Researcher: The target is the MULE transposase domain-containing protein from Bifidobacteriaceae. Here are the two starting sequences.
Target: MALPNVPARSLPIARATLTRHIAWCWNVPVPRPPVTGVVESQILMDGIYLPYGWCLLIAMNTKHVLAWQWCTRESTASYTALLHQLVKPDCVCLDGGIGAHTTLKNVWPEVKVQRCLVHVARNVRTYLTSHPHSDAGRSLLGLSKKLLKVETINQAIQWEELLNQWYQTYGHLIHERTRNPCYPYESPAWWYTHNRLRKAYRLLERLTKKQNLFTYLDPELAKHGELLRSTNRLEGGPNKTIRRLLLVHTGLSEPHMRCAVEWILQSMSEKTYYYH
Starting binder: MDLAEFFKEMNLSPSEVKEFVRIIERFFSKFPKIDIDDIDDLVEVIEMKFGDKFKDEDQIDELYDALKDLFEEADDYDDIEELLIEILEEAFKR

Modeller: Everything said here about structure or binding is computed, not measured.

Researcher: Take Asp52→Leu, in the binder's helix 3. The starting binder has no reliably predicted pose, so I can't say what Asp52 touches. What does the substitution do to the predicted interaction with the target?

Modeller: It is predicted to loosen it, so the starting binder remains the baseline. Leu52 has no trustworthy placement either, so the contacts can't explain the result.

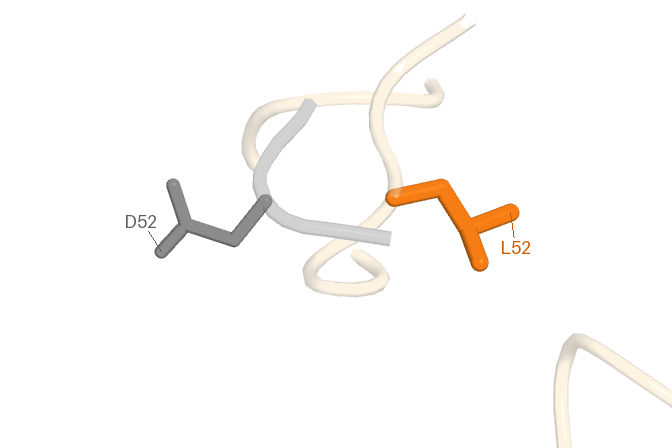
Asp52→Leu, with the old binder laid onto the new pose: old side chain gray, new one orange; target residues are blue in these close-ups, but none is near enough to be drawn here. Only one of the repeated predictions is pictured each time, with dashes for its possible hydrogen bonds; some don't hold up in repeat predictions, and the text doesn't count them.

Researcher: Say we put Ile60→Gln into helix 4 of the binder. Ile60's surroundings are just as uncertain. Predicted gain, loss or no real change in binding?

Modeller: A predicted loss, and the baseline stays put. The pose is again unreliable. Exchanging a nonpolar side chain for a polar one could disturb the binder itself, but that is only a guess.

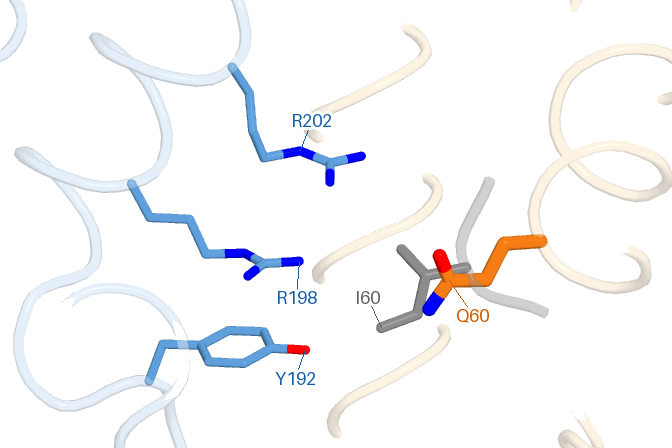
Ile60→Gln, with the target's Tyr192, Arg198 and Arg202.

Researcher: Next is Asp75→Ala, also in helix 4, with the old residue's contacts still unknown. Where does this candidate stand against the baseline in predicted binding?

Modeller: Ahead of it, so Ala75 is carried forward. The pose is now clear enough to read: the backbone of the binder's Ala75 hydrogen-bonds to the target's Arg73, in a loop. That bond doesn't depend on the alanine side chain, so it doesn't show why alanine is preferred.

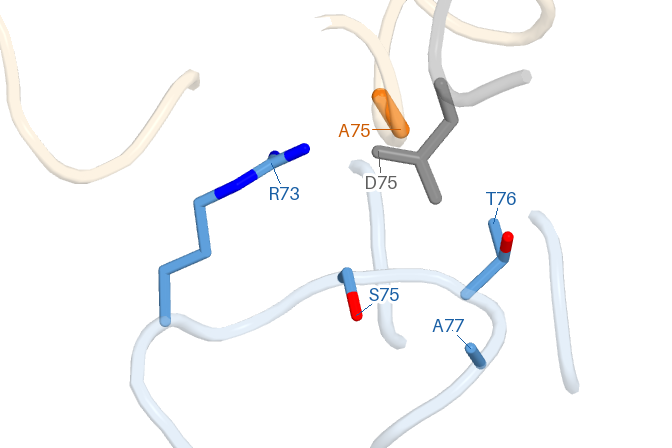
Asp75→Ala, beside the target's Arg73, Ser75, Thr76 and Ala77.

Researcher: With Ala75 in the baseline, consider Ile34→Trp, in the loop before helix 3. Ile34 shares a backbone-to-backbone hydrogen bond with the target's Ile98, and its side chain rests against that same residue. How does predicted affinity change?

Modeller: Predicted affinity holds about steady, and the baseline keeps Ile34. Trp34 retains the backbone bond but not the side-chain contact. The larger aromatic group apparently adds nothing useful here.

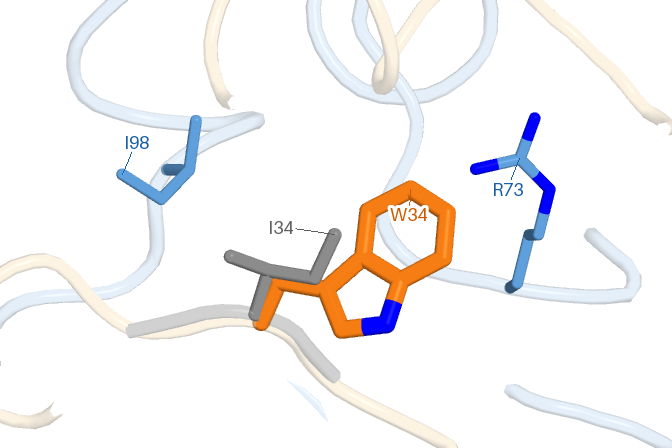
Ile34→Trp, with the target's Arg73 and Ile98.

Researcher: Now Asp40→Arg, in helix 3. Asp40 forms salt bridges with two target arginines, Arg202 and Arg206. How does this candidate compare with the baseline in predicted affinity?

Modeller: It falls far short in the predictions, and Asp40 stays. The new pose is too uncertain to give contacts for Arg40. The likely reason is charge: a positive side chain would face two positive ones.

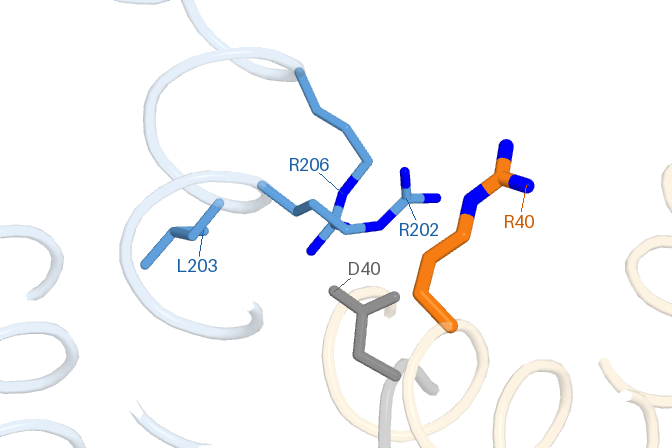
Asp40→Arg, with the target's Arg202, Leu203 and Arg206.

Researcher: What about Ile36→Lys, at the start of helix 3? Ile36 has a backbone-to-backbone hydrogen bond with the target's Gly96, while its side chain lies against the target's Ile98 and His101. What happens to the predicted interaction?

Modeller: It is predicted to weaken greatly, so Ile36 remains in the baseline. No dependable contacts can be given for Lys36. A charged side chain is probably a poor replacement for a nonpolar one beside Ile98.

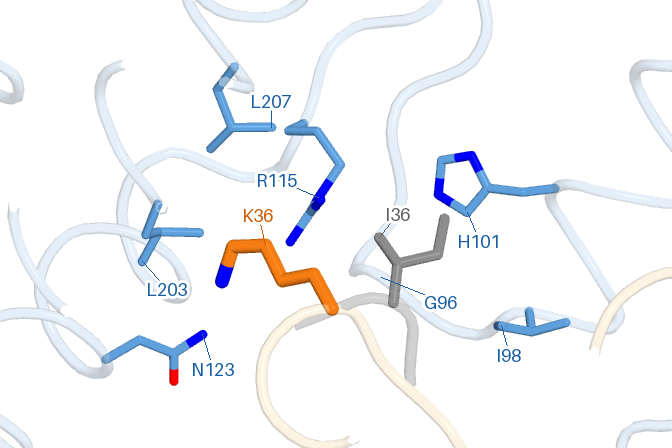
Ile36→Lys, laid onto the earlier design's pose, with the target's Gly96, Ile98, His101, Arg115, Asn123, Leu203 and Leu207.

Researcher: Say we make Glu44→Lys, further along helix 3. Glu44 hydrogen-bonds to the target's Asn195 and forms a salt bridge with its Lys199. Predicted gain, loss or no real change?

Modeller: A large predicted loss; Glu44 stays. The interface around Lys44 can't be read with confidence, but placing a lysine near the target's Lys199 would plausibly replace attraction with repulsion.

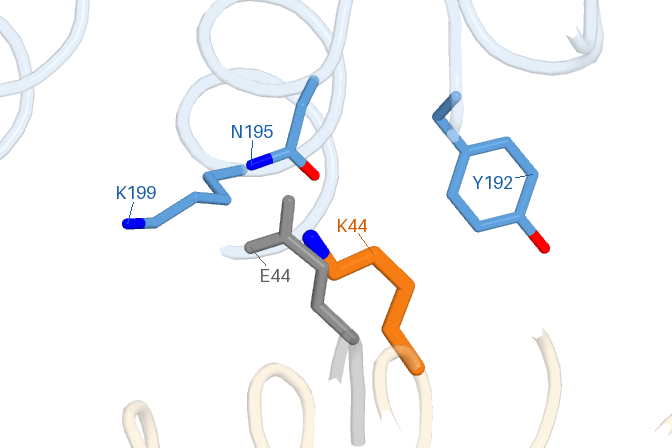
Glu44→Lys, with the target's Tyr192, Asn195 and Lys199.

Researcher: Then Asp78→Thr, in the loop after helix 4. Asp78 has a salt bridge with the target's Arg73. Where does the candidate stand against the baseline in predicted binding?

Modeller: Ahead, so Thr78 joins Ala75 in the baseline. Thr78 makes only slight contact with Arg73, and the salt bridge is gone. The listed contacts don't explain the predicted improvement; if anything, they point the other way.

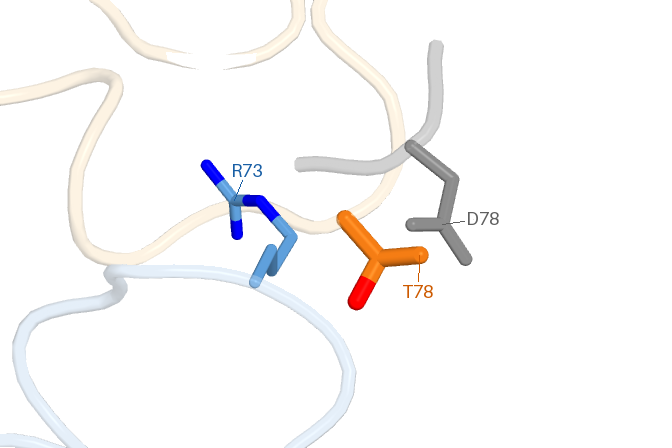
Asp78→Thr, beside the target's Arg73.

Researcher: With both changes in place, try Glu57→Val in helix 4. Glu57 hydrogen-bonds to the target's His175 and forms a salt bridge with its Arg198. How does predicted affinity respond?

Modeller: Predicted affinity falls sharply, and the baseline keeps Glu57. The variant's pose is unreliable, so Val57 has no contacts to report. Valine can supply neither the charge nor the side-chain hydrogen bond, which probably matters here.

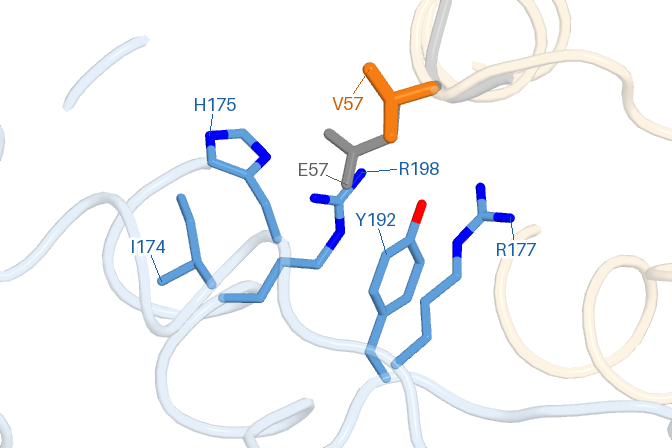
Glu57→Val, laid onto the earlier design's pose, with the target's Ile174, His175, Arg177, Tyr192 and Arg198.

Researcher: Asp41→Glu is a milder substitution, in helix 3. Asp41 forms a salt bridge with the target's Lys199, and glutamate keeps the negative charge. How does the candidate compare with the baseline in predicted affinity?

Modeller: It is predicted to be far worse, so Asp41 stays. The new contacts can't be read confidently. Since the charge is unchanged, the longer side chain may be the problem.

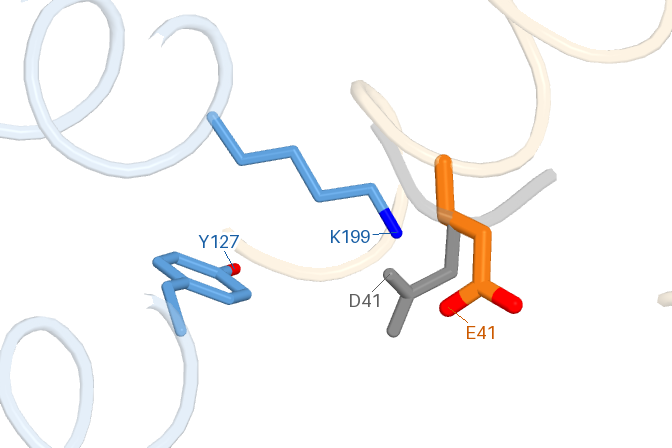
Asp41→Glu, with the target's Tyr127 and Lys199.

Researcher: Back to position 44, now with Glu44→Asp. In the current baseline, Glu44 still hydrogen-bonds to the target's Asn195 and forms a salt bridge with Lys199, touching both residues. Aspartate has the same charge on a shorter side chain. What does it do to the predicted interaction?

Modeller: It is predicted to tighten it, so Asp44 enters the baseline alongside Ala75 and Thr78. Asp44 gives up its predecessor's partners, forms salt bridges with the target's Arg198 and Arg202, and touches its Tyr192. Elsewhere on the binder, Asp37 gains a salt bridge with the target's Arg206 but loses a hydrogen bond to Asn123. Glu47 gains a salt bridge with Arg177, while Asp41 keeps contact with Lys199 but not its salt bridge. The shorter acid seems to suit this arginine-rich patch.

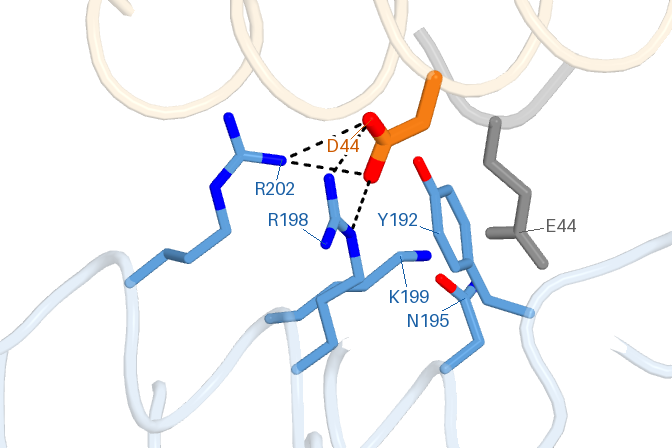
Glu44→Asp, with the target's Tyr192, Asn195, Arg198, Lys199 and Arg202.

Researcher: Say Ala75→Glu goes into that baseline. Ala75's backbone hydrogen-bonds to the target's Arg73. Predicted gain, loss or no real change?

Modeller: A large predicted loss, so Ala75 remains. No reliable contacts are available for Glu75. Aspartate was also predicted to be worse than alanine here, so this position may favor a small, uncharged side chain, even with Arg73 nearby.

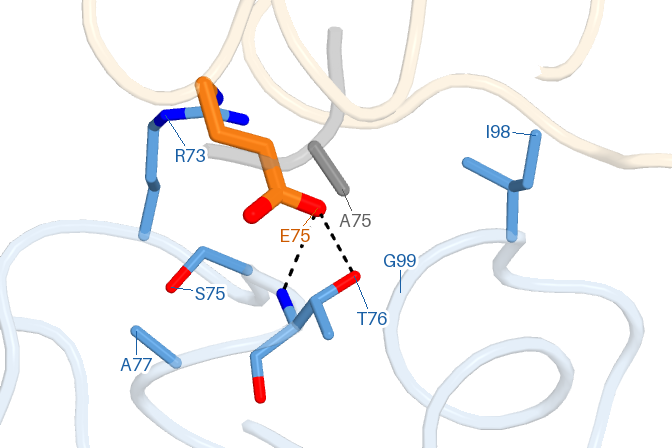
Ala75→Glu, with the target's Arg73, Ser75, Thr76, Ala77, Ile98 and Gly99.

Researcher: And Glu47→Ser, in helix 3? Glu47 forms a salt bridge with the target's Arg177, hydrogen-bonds to its Tyr192 and lies against its Trp190. Where does the candidate stand in predicted binding?

Modeller: Behind the baseline, which keeps Glu47. Ser47 has only a faint contact with Trp190. The binder's Asp41 regains its salt bridge with the target's Lys199, but Asp44 loses the one with Arg202. Serine is short and uncharged, so it probably can't replace glutamate's link to Arg177.

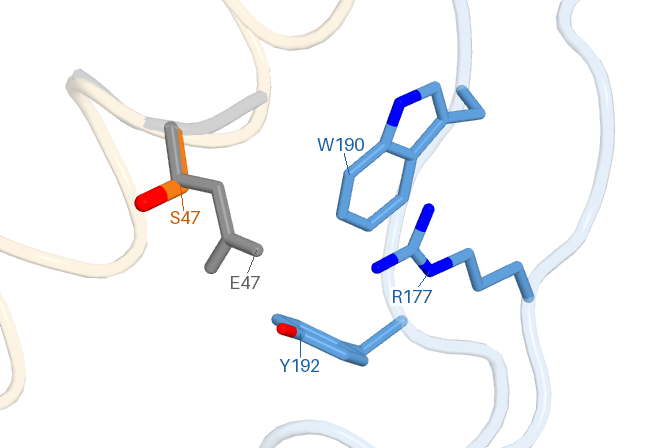
Glu47→Ser, with the target's Arg177, Trp190 and Tyr192.

Researcher: Consider Asp35→Tyr, in the loop leading into helix 3. Asp35 touches the target's Gly96. How does predicted affinity change?

Modeller: Predicted affinity rises, and Tyr35 is carried forward with Ala75, Thr78 and Asp44. Tyr35 touches both Gly96 and Gly97 in the target's loop. Its larger aromatic side chain probably offers more surface to this stretch.

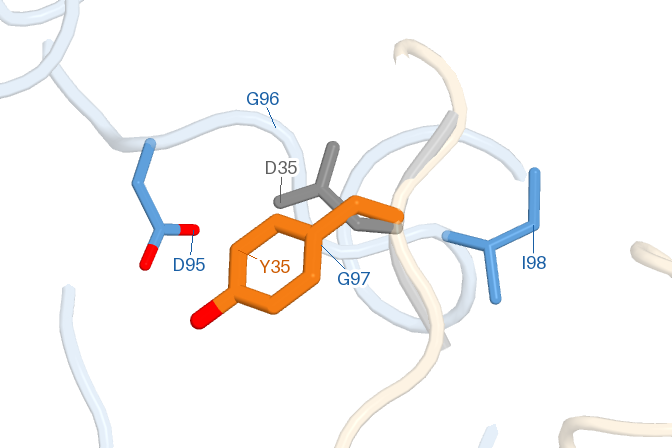
Asp35→Tyr, with the target's Asp95, Gly96, Gly97 and Ile98.

Researcher: Glu72→Ala is in helix 4. Glu72 forms a salt bridge with the target's Lys105 and touches its Ile98 and Thr102. How does the candidate compare with the baseline in predicted affinity?

Modeller: It is predicted to fall far short, so Glu72 stays. Ala72 keeps only the Thr102 contact. Other binder contacts shift too: Asp37 loses its salt bridge with the target's Arg206, Phe71 its contact with Ile98, and Lys49 its contact with Ser187. Asp41 gains a salt bridge with Lys199, and Asp40 now touches Arg206. The missing charge opposite Lys105 is a likely contributor.

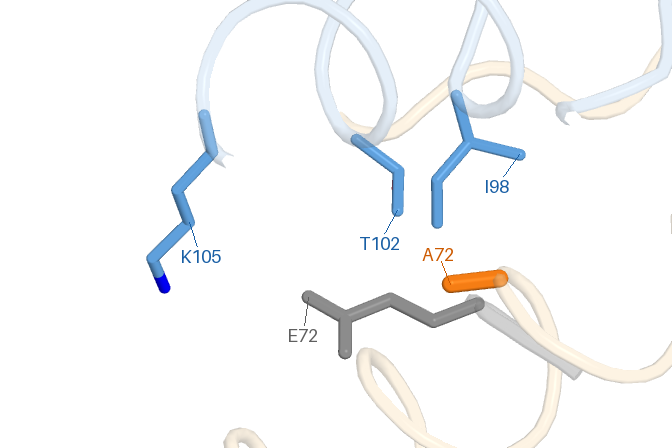
Glu72→Ala, with the target's Ile98, Thr102 and Lys105.

Researcher: Position 36 again, this time Ile36→Leu. Ile36 has its backbone-to-backbone bond with the target's Gly96 and touches Gly96, Ile98 and His101. Leucine is also nonpolar and about the same size. What happens to the predicted interaction?

Modeller: It is predicted to loosen, and Ile36 stays. Leu36 keeps the backbone bond and the contacts with Ile98 and His101, but its side chain no longer touches Gly96. The binder's Lys49 also loses contact with the target's Ser187. These small losses may contribute, though they don't fully explain the result.

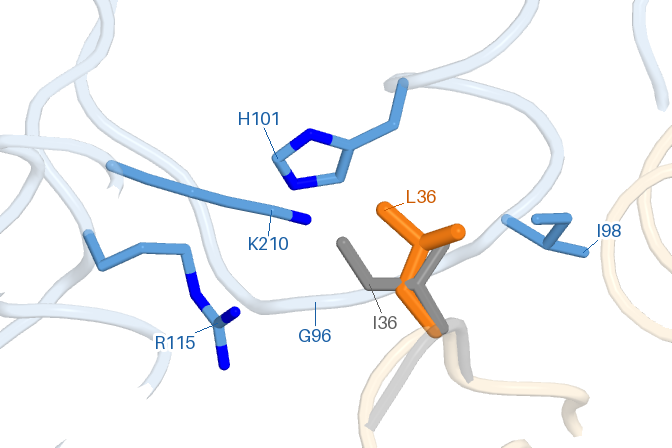
Ile36→Leu, with the target's Gly96, Ile98, His101, Arg115 and Lys210.

Researcher: Which design is the overall best, then?

Modeller: The one carrying Asp35→Tyr + Glu44→Asp + Asp75→Ala + Asp78→Thr. It is predicted to bind far better than the starting binder, with a confidently modelled interface.
Best design: MDLAEFFKEMNLSPSEVKEFVRIIERFFSKFPKIYIDDIDDLVDVIEMKFGDKFKDEDQIDELYDALKDLFEEAADYTDIEELLIEILEEAFKR

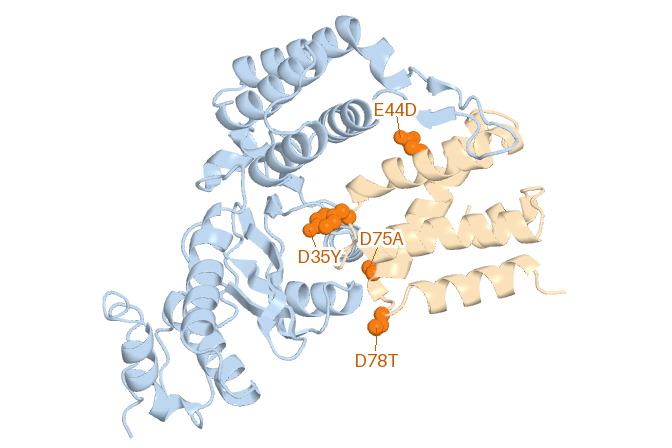
The whole final complex, with the target pale blue, the binder pale orange, and the side chains that differ from the start shown as orange spheres.

Researcher: What does this target want from a binder?

Modeller: Above all, the predictions favor a row of acids along the binder's helix 3, facing the target's arginines and lysines. Asp37, Asp40, Asp44 and Glu47 all form salt bridges in the final model, while Asp41 touches Lys199. Length matters as well as charge: aspartate is favored over glutamate at 41 and 44. Glu47 is favored over serine, and Asp37 was never varied. Lysine or arginine is best avoided at 40 and 44, where each was predicted to be far worse.

Researcher: And outside that row?

Modeller: At 36, next to the target's Ile98, isoleucine is favored over both lysine and leucine. At 34, isoleucine and tryptophan come out about even. Tyrosine is favored at 35, against the glycine loop. In helix 4, Glu72 pairs with Lys105 and is worth keeping. So is Glu57, though its contacts appear in an earlier model and not in the final one. Position 75 favors alanine over either acid.

Researcher: So is an acid near a target arginine always a good choice?

Modeller: Not according to these predictions. Threonine is favored over aspartate at 78, despite the lost salt bridge with Arg73. Asp52 and Ile60 are also better left alone than changed to leucine and glutamine, respectively, for reasons the contacts don't reveal.